Redesigning an antibody against an EndoU domain protein

One lysine stands out on this EndoU domain-containing protein from Pseudomonadota: in the starting complex, both chains of the antibody Fv meet it, with two tyrosines and an aspartate.

Target sequence: MVHEVGDIATSPSTKWYAQTGTGGVYTSKGDPAKWVAYEVRDGVRMRVVYQPATGKVITAFPDNAPIPPYKPIK

Starting antibody: VH: EVQLVESGGGLVQPGGSLRLSCAASGFTFSRHNMHWVRQATGKGLEWVSGINLPNVTLYPDSVKGRFTISRENAKNSLYLQMNSLRAGDTAVYYCARIALFVFFNFYGMDVWGQGTTVTVSS VL: DIQMTQSPSTLSASVGDRVTITCRASQSVGSYLAWYQQKPGKAPKLLIYKASNLQSGVPSRFSGSGSGTEFTLTISSLQPDDFATYYCKQDNKRITFGQGTKVEIK

Predicted complex (target, then binder):
Amino acid sequence: MVHEVGDIATSPSTKWYAQTGTGGVYTSKGDPAKWVAYEVRDGVRMRVVYQPATGKVITAFPDNAPIPPYKPIK
Amino acid sequence: EVQLVESGGGLVQPGGSLRLSCAASGFTFSRHNMHWVRQATGKGLEWVSGINLPNVTLYPDSVKGRFTISRENAKNSLYLQMNSLRAGDTAVYYCARIALFVFFNFYGMDVWGQGTTVTVSS
Amino acid sequence: DIQMTQSPSTLSASVGDRVTITCRASQSVGSYLAWYQQKPGKAPKLLIYKASNLQSGVPSRFSGSGSGTEFTLTISSLQPDDFATYYCKQDNKRITFGQGTKVEIK
Repeated sequence: MVHEVGDIATSPSTKWYAQTGTGGVYTSKGDPAKWVAYEVRDGVRMRVVYQPATGKVITAFPDNAPIPPYKPIK
Repeated sequence: EVQLVESGGGLVQPGGSLRLSCAASGFTFSRHNMHWVRQATGKGLEWVSGINLPNVTLYPDSVKGRFTISRENAKNSLYLQMNSLRAGDTAVYYCARIALFVFFNFYGMDVWGQGTTVTVSS
Repeated sequence: DIQMTQSPSTLSASVGDRVTITCRASQSVGSYLAWYQQKPGKAPKLLIYKASNLQSGVPSRFSGSGSGTEFTLTISSLQPDDFATYYCKQDNKRITFGQGTKVEIK
């Protein structure tokens, strides 16, 4: 699990979505934006929340719940 | 072995420019957030720039608009373009690596270079 | 920006002493606080990350504690190799270092 989170957070192939804000690094209020990814590693879909302004993974866990319609980040 | 080596320092007049480089080896450079930290003689450490994956650049107000951080992952290299230099920019400049997310709560600067000296003097 | 203030600025101690260095943040940084050791002419070395986690290869006499705005670095029994300058660093909002604490031989 720890290796999978690190790979997802650092991989250039990871597809990020805007959890907060509209796809930028900060929200309109100036708060650090959260980006979210759903990526499969070893048959497990992982949800990873990353904050590009700080370079930190905020939360990560296996998650098979329906994915909200987040806006893709380019 | 893991290594960072800075270069490009020198003597420059106020208002001048310099470009610093940091060559990385012994690790997967493209997977790490990277920073520049400076230290004036006899003074403390001061953060001057960072670049977070995938390519998010960060600056304190003291250098914003004058310094530009960039990286070339294919060349394992980090750069700092410094423009409009002032006497207060005189320092040793270090590049530093942020540890991998092996433990996703680990964000220390775990590898530093030896530093390169920038002197801004009339 | 978040200001980081260390105390004391200079500390004189003998081998075997228990040494405590404090770091205060102007606003909460949660647990996003690291400690670095620096010897003259050398780059800093990471000791403690995320307030209390010991970096690999660092002797167990080093420990960190605290959260929010107040943090401590403790050296349980000072050794000759520990005479150095110590810096705290927050990375909750941008990055700010404390001004440093020099630990000198008494």

Every structure and binding effect described here is a computed prediction, not a measurement. H: and L: mark the antibody's heavy and light chains, each numbered sequentially; unprefixed residues are the target's.

The lysine is Lys56, which lies against H:Tyr107 and L:Tyr32 and forms a salt bridge with L:Asp91. CDR-H2 covers Trp35 and the stretch from Tyr50 to Gly55. Phenylalanines of CDR-H3 lean on the target's N-terminal helical region, where H:Arg31 also engages Asp7 and Thr10. Each mutant is compared with the incumbent, the best design so far.

1. Q: H:Leu53, in CDR-H2, rests on Thr10, and its backbone hydrogen-bonds to Tyr50. Is H:Leu53→Phe likely to strengthen binding? A: No, it is predicted to weaken it. The backbone bond survives, but the ring leaves Thr10 for Trp16 and Tyr50, while H:Leu58 loses Ala53 and H:Phe101 loses Thr10. In this setting, the larger side chain seems to disturb the surrounding fit.

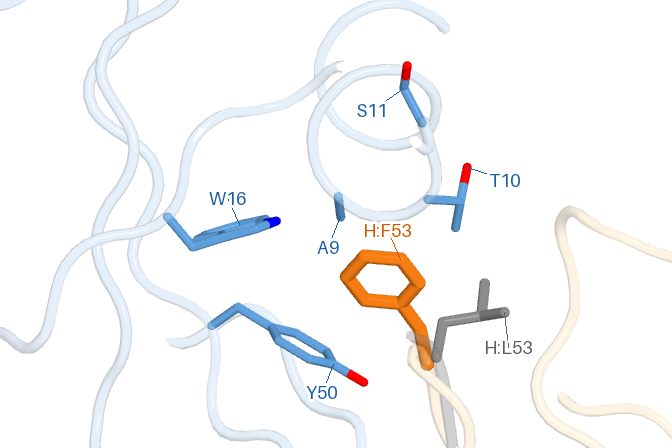
H:Leu53→Phe near Thr10, Trp16 and Tyr50, with the old side chain gray, the new one orange and target residues blue. In every panel, a dashed line is a polar contact in that particular model; the text counts only contacts that most of the models share.

2. Q: H:Asn52, in CDR-H2, hydrogen-bonds to the Pro52 backbone and lies against Gly55. Does H:Asn52→His weaken or strengthen the association? A: It strengthens it in the model, and this mutant becomes the incumbent. Histidine keeps those contacts, meets Thr54 and bonds to the Gly55 backbone, which H:Asn33 releases. Its ring probably suits this turn by bridging two backbone sites while offering a flat packing surface.

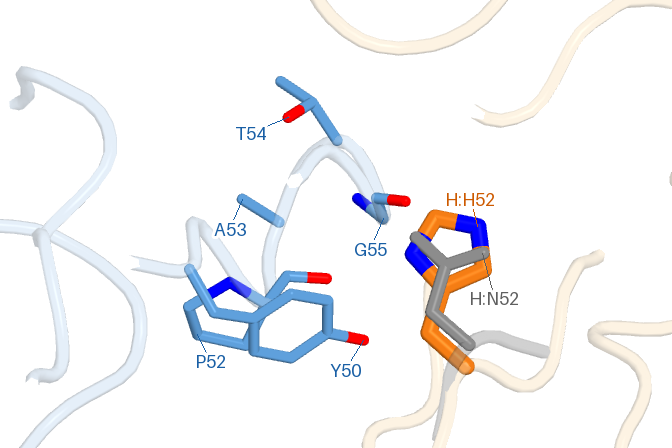
H:Asn52→His with Pro52, Thr54 and Gly55.

3. Q: H:Leu53 contacts Thr10 and Tyr50. In CDR-H3, H:Phe101 now covers Ala9, Thr10 and Val57, while H:Phe104 has no steady partner. How is the favourability of binding affected by H:Leu53→Ala + H:Phe101→Leu + H:Phe104→Tyr? A: It is computed to be about the same, so the incumbent stays. Alanine preserves both contacts, leucine moves to Val2, and tyrosine pairs backbone to backbone with Val57. H:Arg31 also settles against Asp7. Gains and losses may cancel.

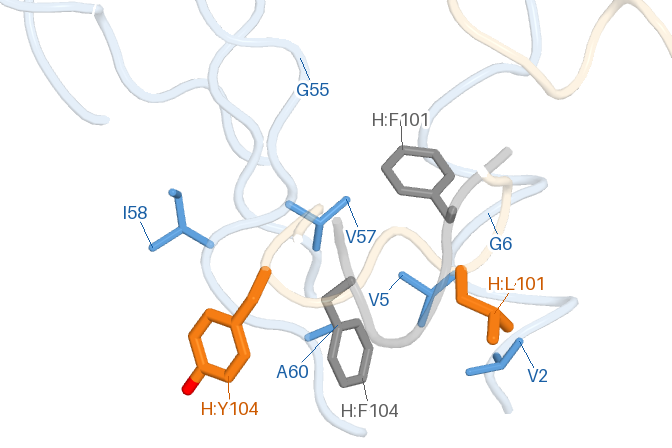
H:Phe101→Leu + H:Phe104→Tyr with Val2, Val5, Val57 and Ala60.

4. Q: H:Phe106, in CDR-H3, makes no lasting contact with the target. Does H:Phe106→Gly improve binding, or is it a liability? A: It is a predicted liability. Glycine makes none either, so contacts do not explain the loss. Trading a large ring for the most flexible residue may loosen the loop.

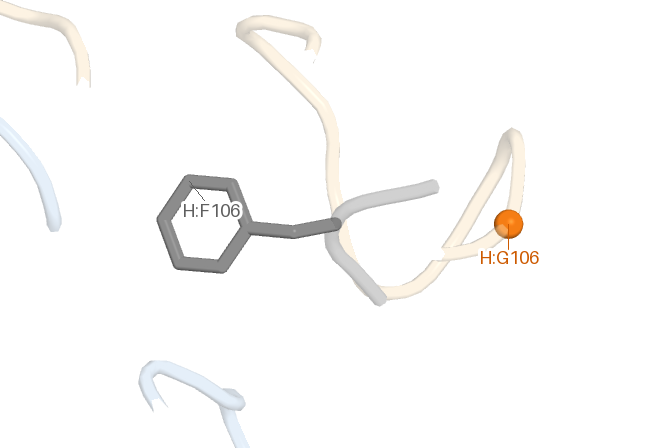
H:Phe106→Gly, with the old binder laid onto the new pose and no target residue close enough to draw.

5. Q: In CDR-H2, H:Pro54 sits against Trp35 and H:Leu58 against Ala53. How would binding shift with H:Pro54→Tyr + H:Leu58→Ile? A: It would be expected to weaken. Yet tyrosine contacts Trp16, Trp35 and Tyr50, and hydrogen-bonds to Trp16 and the Ala9 backbone. Isoleucine only grazes Ala53. Losing proline's rigidity or leucine's fit may outweigh the added contacts; the two swaps cannot be judged separately.

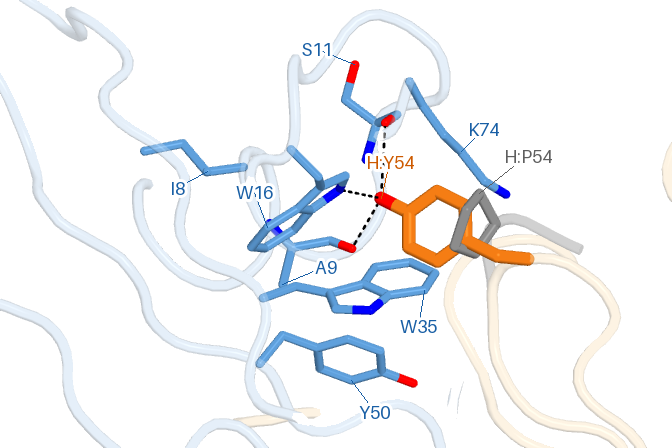
H:Pro54→Tyr with Ala9, Trp16, Trp35 and Tyr50.

6. Q: H:Asn105, in CDR-H3, just brushes Lys56 and Val57. Is H:Asn105→Arg likely to strengthen binding? A: No, the prediction is weaker binding. Arginine finds no stable partner on the target. A long, positive side chain may be unwelcome near Lys56, though such faint contacts offer little evidence.

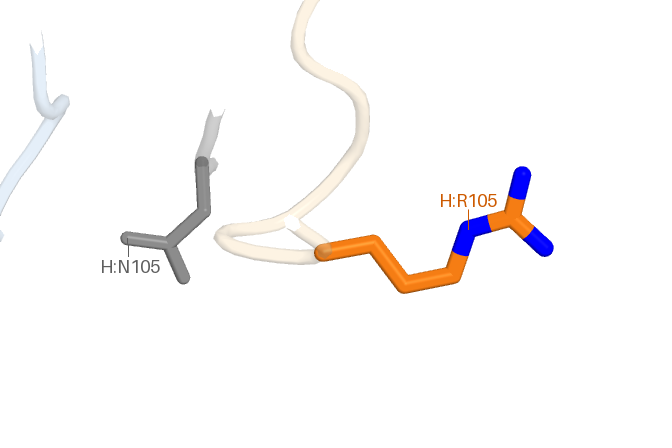
H:Asn105→Arg, with the old binder overlaid on the new pose and no target residue within drawing range.

7. Q: H:Asn33, in CDR-H1, now only skims Tyr50 and Gly55. Does H:Asn33→Ala weaken or strengthen the association? A: It weakens the modelled association. Alanine falls out of steady contact, although H:Phe104 picks up Thr59. The contacts give no clear cause; asparagine may help support the neighbouring loops.

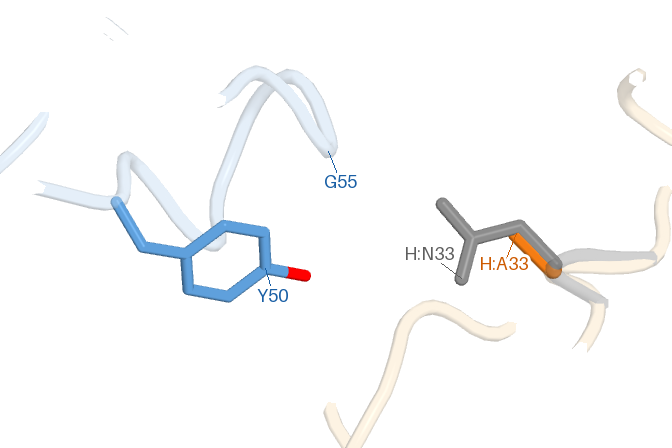
H:Asn33→Ala with Tyr50 and Gly55.

8. Q: H:Leu53 still contacts Thr10 and Tyr50, and L:Arg94, in CDR-L3, grazes Tyr26. How is the favourability of binding affected by H:Leu53→Phe + L:Arg94→Gly? A: It is predicted to go up, giving a new incumbent. Phenylalanine now stays on Thr10 and keeps the backbone bond to Tyr50, while glycine has no steady contact. Since the same heavy-chain swap hurt in mutant 1, context seems to matter: H:His52 may seat the ring differently, or removing the arginine may supply the gain.

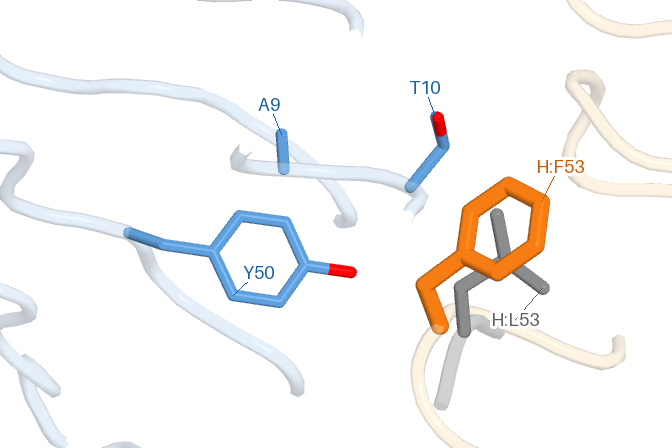
H:Leu53→Phe with Ala9, Thr10 and Tyr50.

9. Q: H:His52 bonds to the Pro52 and Gly55 backbones, H:Phe53 rests on Thr10, and L:Asn92, in CDR-L3, brushes Pro32 and Thr54. Does H:His52→Asn + H:Phe53→Leu + L:Asn92→Asp improve binding, or is it a liability? A: It is computed to be a liability. Asparagine gives up the Gly55 bond and Thr54 packing, leucine retains Thr10, and aspartate scarcely reaches Thr54 and Lys56. H:Arg31 and H:Tyr107 gain contacts. Given mutant 2, losing histidine is a plausible cause, though it is not isolated here.

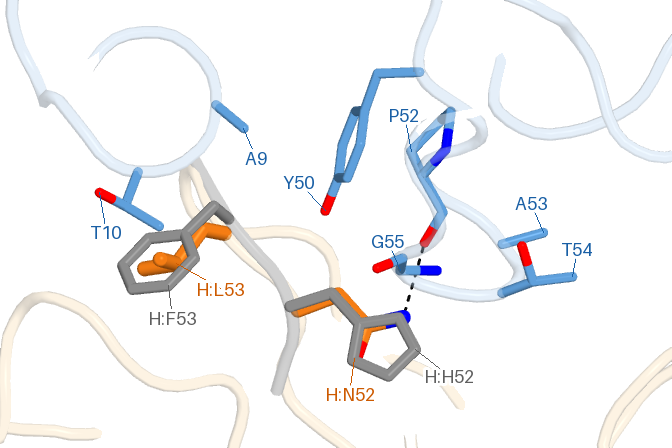
H:His52→Asn + H:Phe53→Leu with Thr10, Tyr50, Pro52, Thr54 and Gly55.

10. Q: H:Ser30, in CDR-H1, lightly touches Thr10, and L:Gly94 has no regular partner. How would binding shift with H:Ser30→Asn + L:Gly94→Leu? A: It would hardly shift, by prediction, and the incumbent stays. Asparagine touches Thr10 just as lightly, and leucine only skims Tyr26. Both probably lie too near the rim to add much.

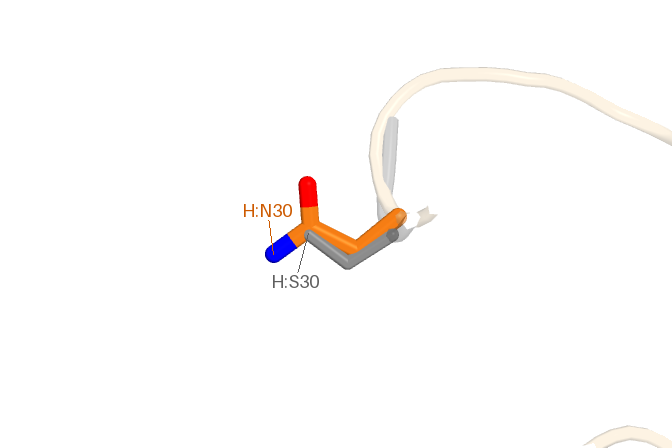
H:Ser30→Asn, with no target residue near enough to show.

11. Q: H:Phe101 now makes only glancing contact with Gly6. Is H:Phe101→Met likely to strengthen binding? A: No, it is predicted to be neutral and is not kept. Methionine reaches Val57, but one hydrophobic side chain apparently serves about as well as the other here.

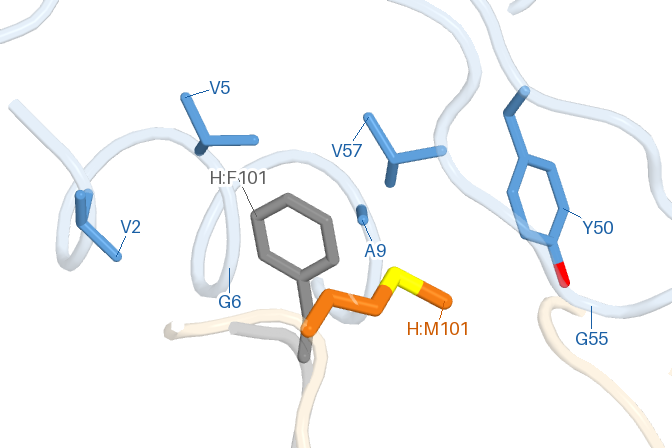
H:Phe101→Met with Val2, Gly6, Ala9 and Val57.

12. Q: H:Pro54 lies against Trp35. Does H:Pro54→Leu weaken or strengthen the association? A: It is predicted to weaken it greatly. The antibody cannot be placed reliably on the target, so its new contacts are unknown. Together with mutant 5, this suggests that proline's compact ring and restricted backbone shape CDR-H2 in a way that larger side chains do not.

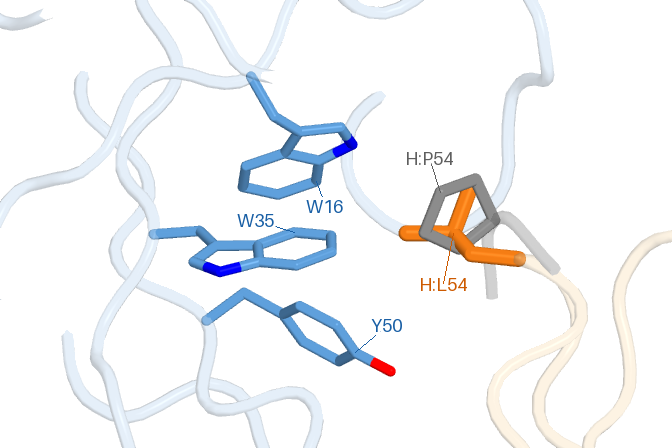
H:Pro54→Leu with Trp16, Trp35 and Tyr50.

13. Q: H:Leu58 rests on Ala53, H:Phe101 grazes Gly6, and H:Phe104 now covers Val57 and Ala60. How is the favourability of binding affected by H:Leu58→Lys + H:Phe101→Leu + H:Phe104→Met? A: It goes down sharply in the prediction. Lysine trades Ala53 for a hydrogen bond to Tyr26, leucine brushes Val2, and methionine keeps only Ala60. H:Phe53 gains Trp16 and Tyr50, but the salt bridge from L:Asp91 to Lys56 breaks. That break and the thinner hydrophobic packing may explain the drop, with no single swap identifiable as the cause.

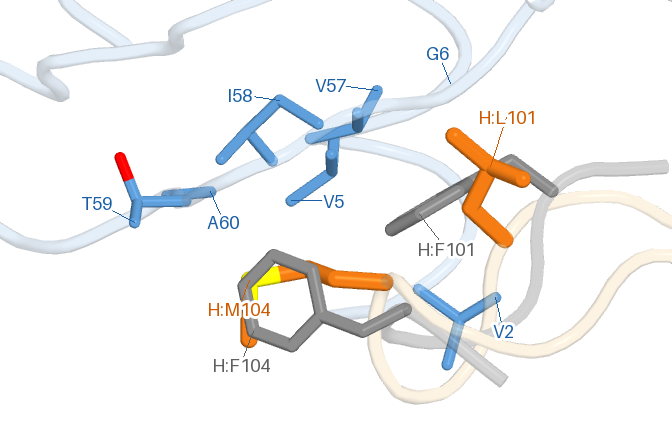
H:Phe104→Met + H:Phe101→Leu with Val2, Gly6, Val57 and Ala60.

14. Q: In CDR-H3, H:Leu100 has no steady contact and H:Phe103 leans on Val2; L:Tyr32, in CDR-L1, flanks Lys56. Does H:Leu100→Asn + H:Phe103→Glu + L:Tyr32→Pro improve binding, or is it a liability? A: It improves predicted binding, and all three swaps enter the incumbent. Asparagine remains unengaged, glutamate keeps Val2, and proline only grazes Lys56, to which L:Asp91 loses its backbone hydrogen bond. These contacts do not explain the gain. Polar side chains may suit exposed parts of CDR-H3, or proline may reshape CDR-L1.

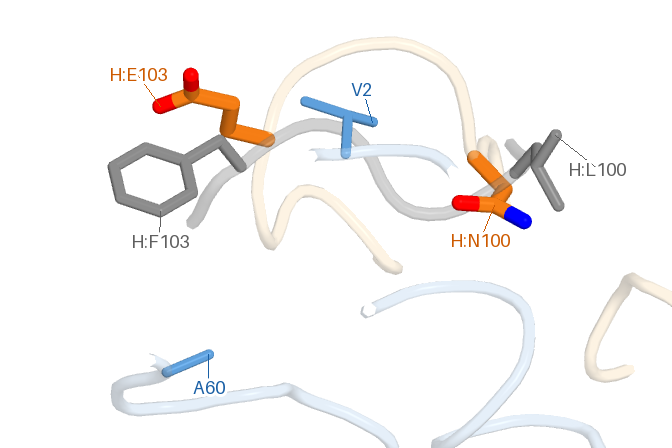
H:Phe103→Glu + H:Leu100→Asn with Val2 and Ala60.

15. Q: H:Glu103 lies against Val2, and L:Pro32 brushes Lys56. How would binding shift with H:Glu103→Phe + L:Pro32→Tyr? A: It would be expected to weaken. Tyrosine flanks Lys56 again and L:Asp91 regains its backbone bond, but phenylalanine does not hold Val2. Because H:Asn100 is unchanged, at least one of H:Glu103 and L:Pro32 appears to help, though we cannot tell which.

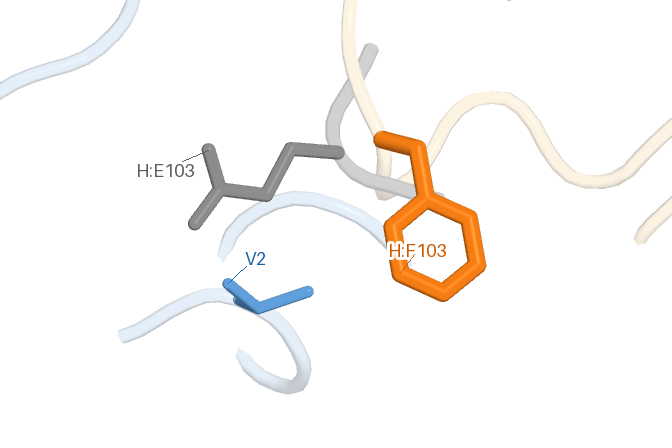
H:Glu103→Phe with Val2.

The best design is mutant 14, which has a confidently modelled interface and is predicted to bind far better than the start. It carries H:Asn52→His + H:Leu53→Phe + H:Leu100→Asn + H:Phe103→Glu + L:Tyr32→Pro + L:Arg94→Gly.

Final antibody: VH: EVQLVESGGGLVQPGGSLRLSCAASGFTFSRHNMHWVRQATGKGLEWVSGIHFPNVTLYPDSVKGRFTISRENAKNSLYLQMNSLRAGDTAVYYCARIANFVEFNFYGMDVWGQGTTVTVSS VL: DIQMTQSPSTLSASVGDRVTITCRASQSVGSPLAWYQQKPGKAPKLLIYKASNLQSGVPSRFSGSGSGTEFTLTISSLQPDDFATYYCKQDNKGITFGQGTKVEIK

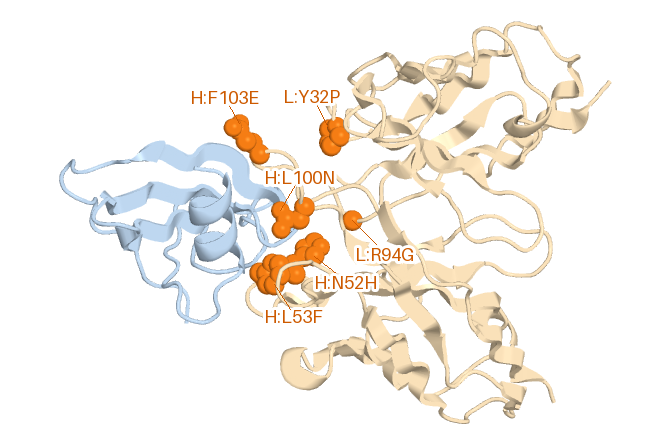
The final complex, target pale blue and binder pale orange, with side chains that differ from the start as orange spheres.

What, then, does this target want? The predictions favor a CDR-H2 with H:His52 bonding to the backbone of Pro52 and Gly55, and rigid H:Pro54 against Trp16 and Trp35. Hydrophobic neighbours complete the patch: H:Phe53 on Thr10, where the ring's value depends on context, H:Val56 on Val25, Trp35 and Pro52, and H:Leu58 on Ala53.

Elsewhere, the favored design sets aromatic H:Phe104 over Val5, Val57 and Ala60, bonds H:Arg31 to Thr10, and holds Lys56 with the ring of H:Tyr107 and the charge of L:Asp91. H:Glu103 and L:Pro32 are jointly preferred to the original aromatics, while H:Phe101 tolerates methionine.

The predictions argue against enlarging H:Pro54, putting arginine at H:Asn105, or trimming H:Asn33 and H:Phe106 merely because they look idle. Extra contacts alone are a poor guide here, probably because the loops must also keep a shape that fits.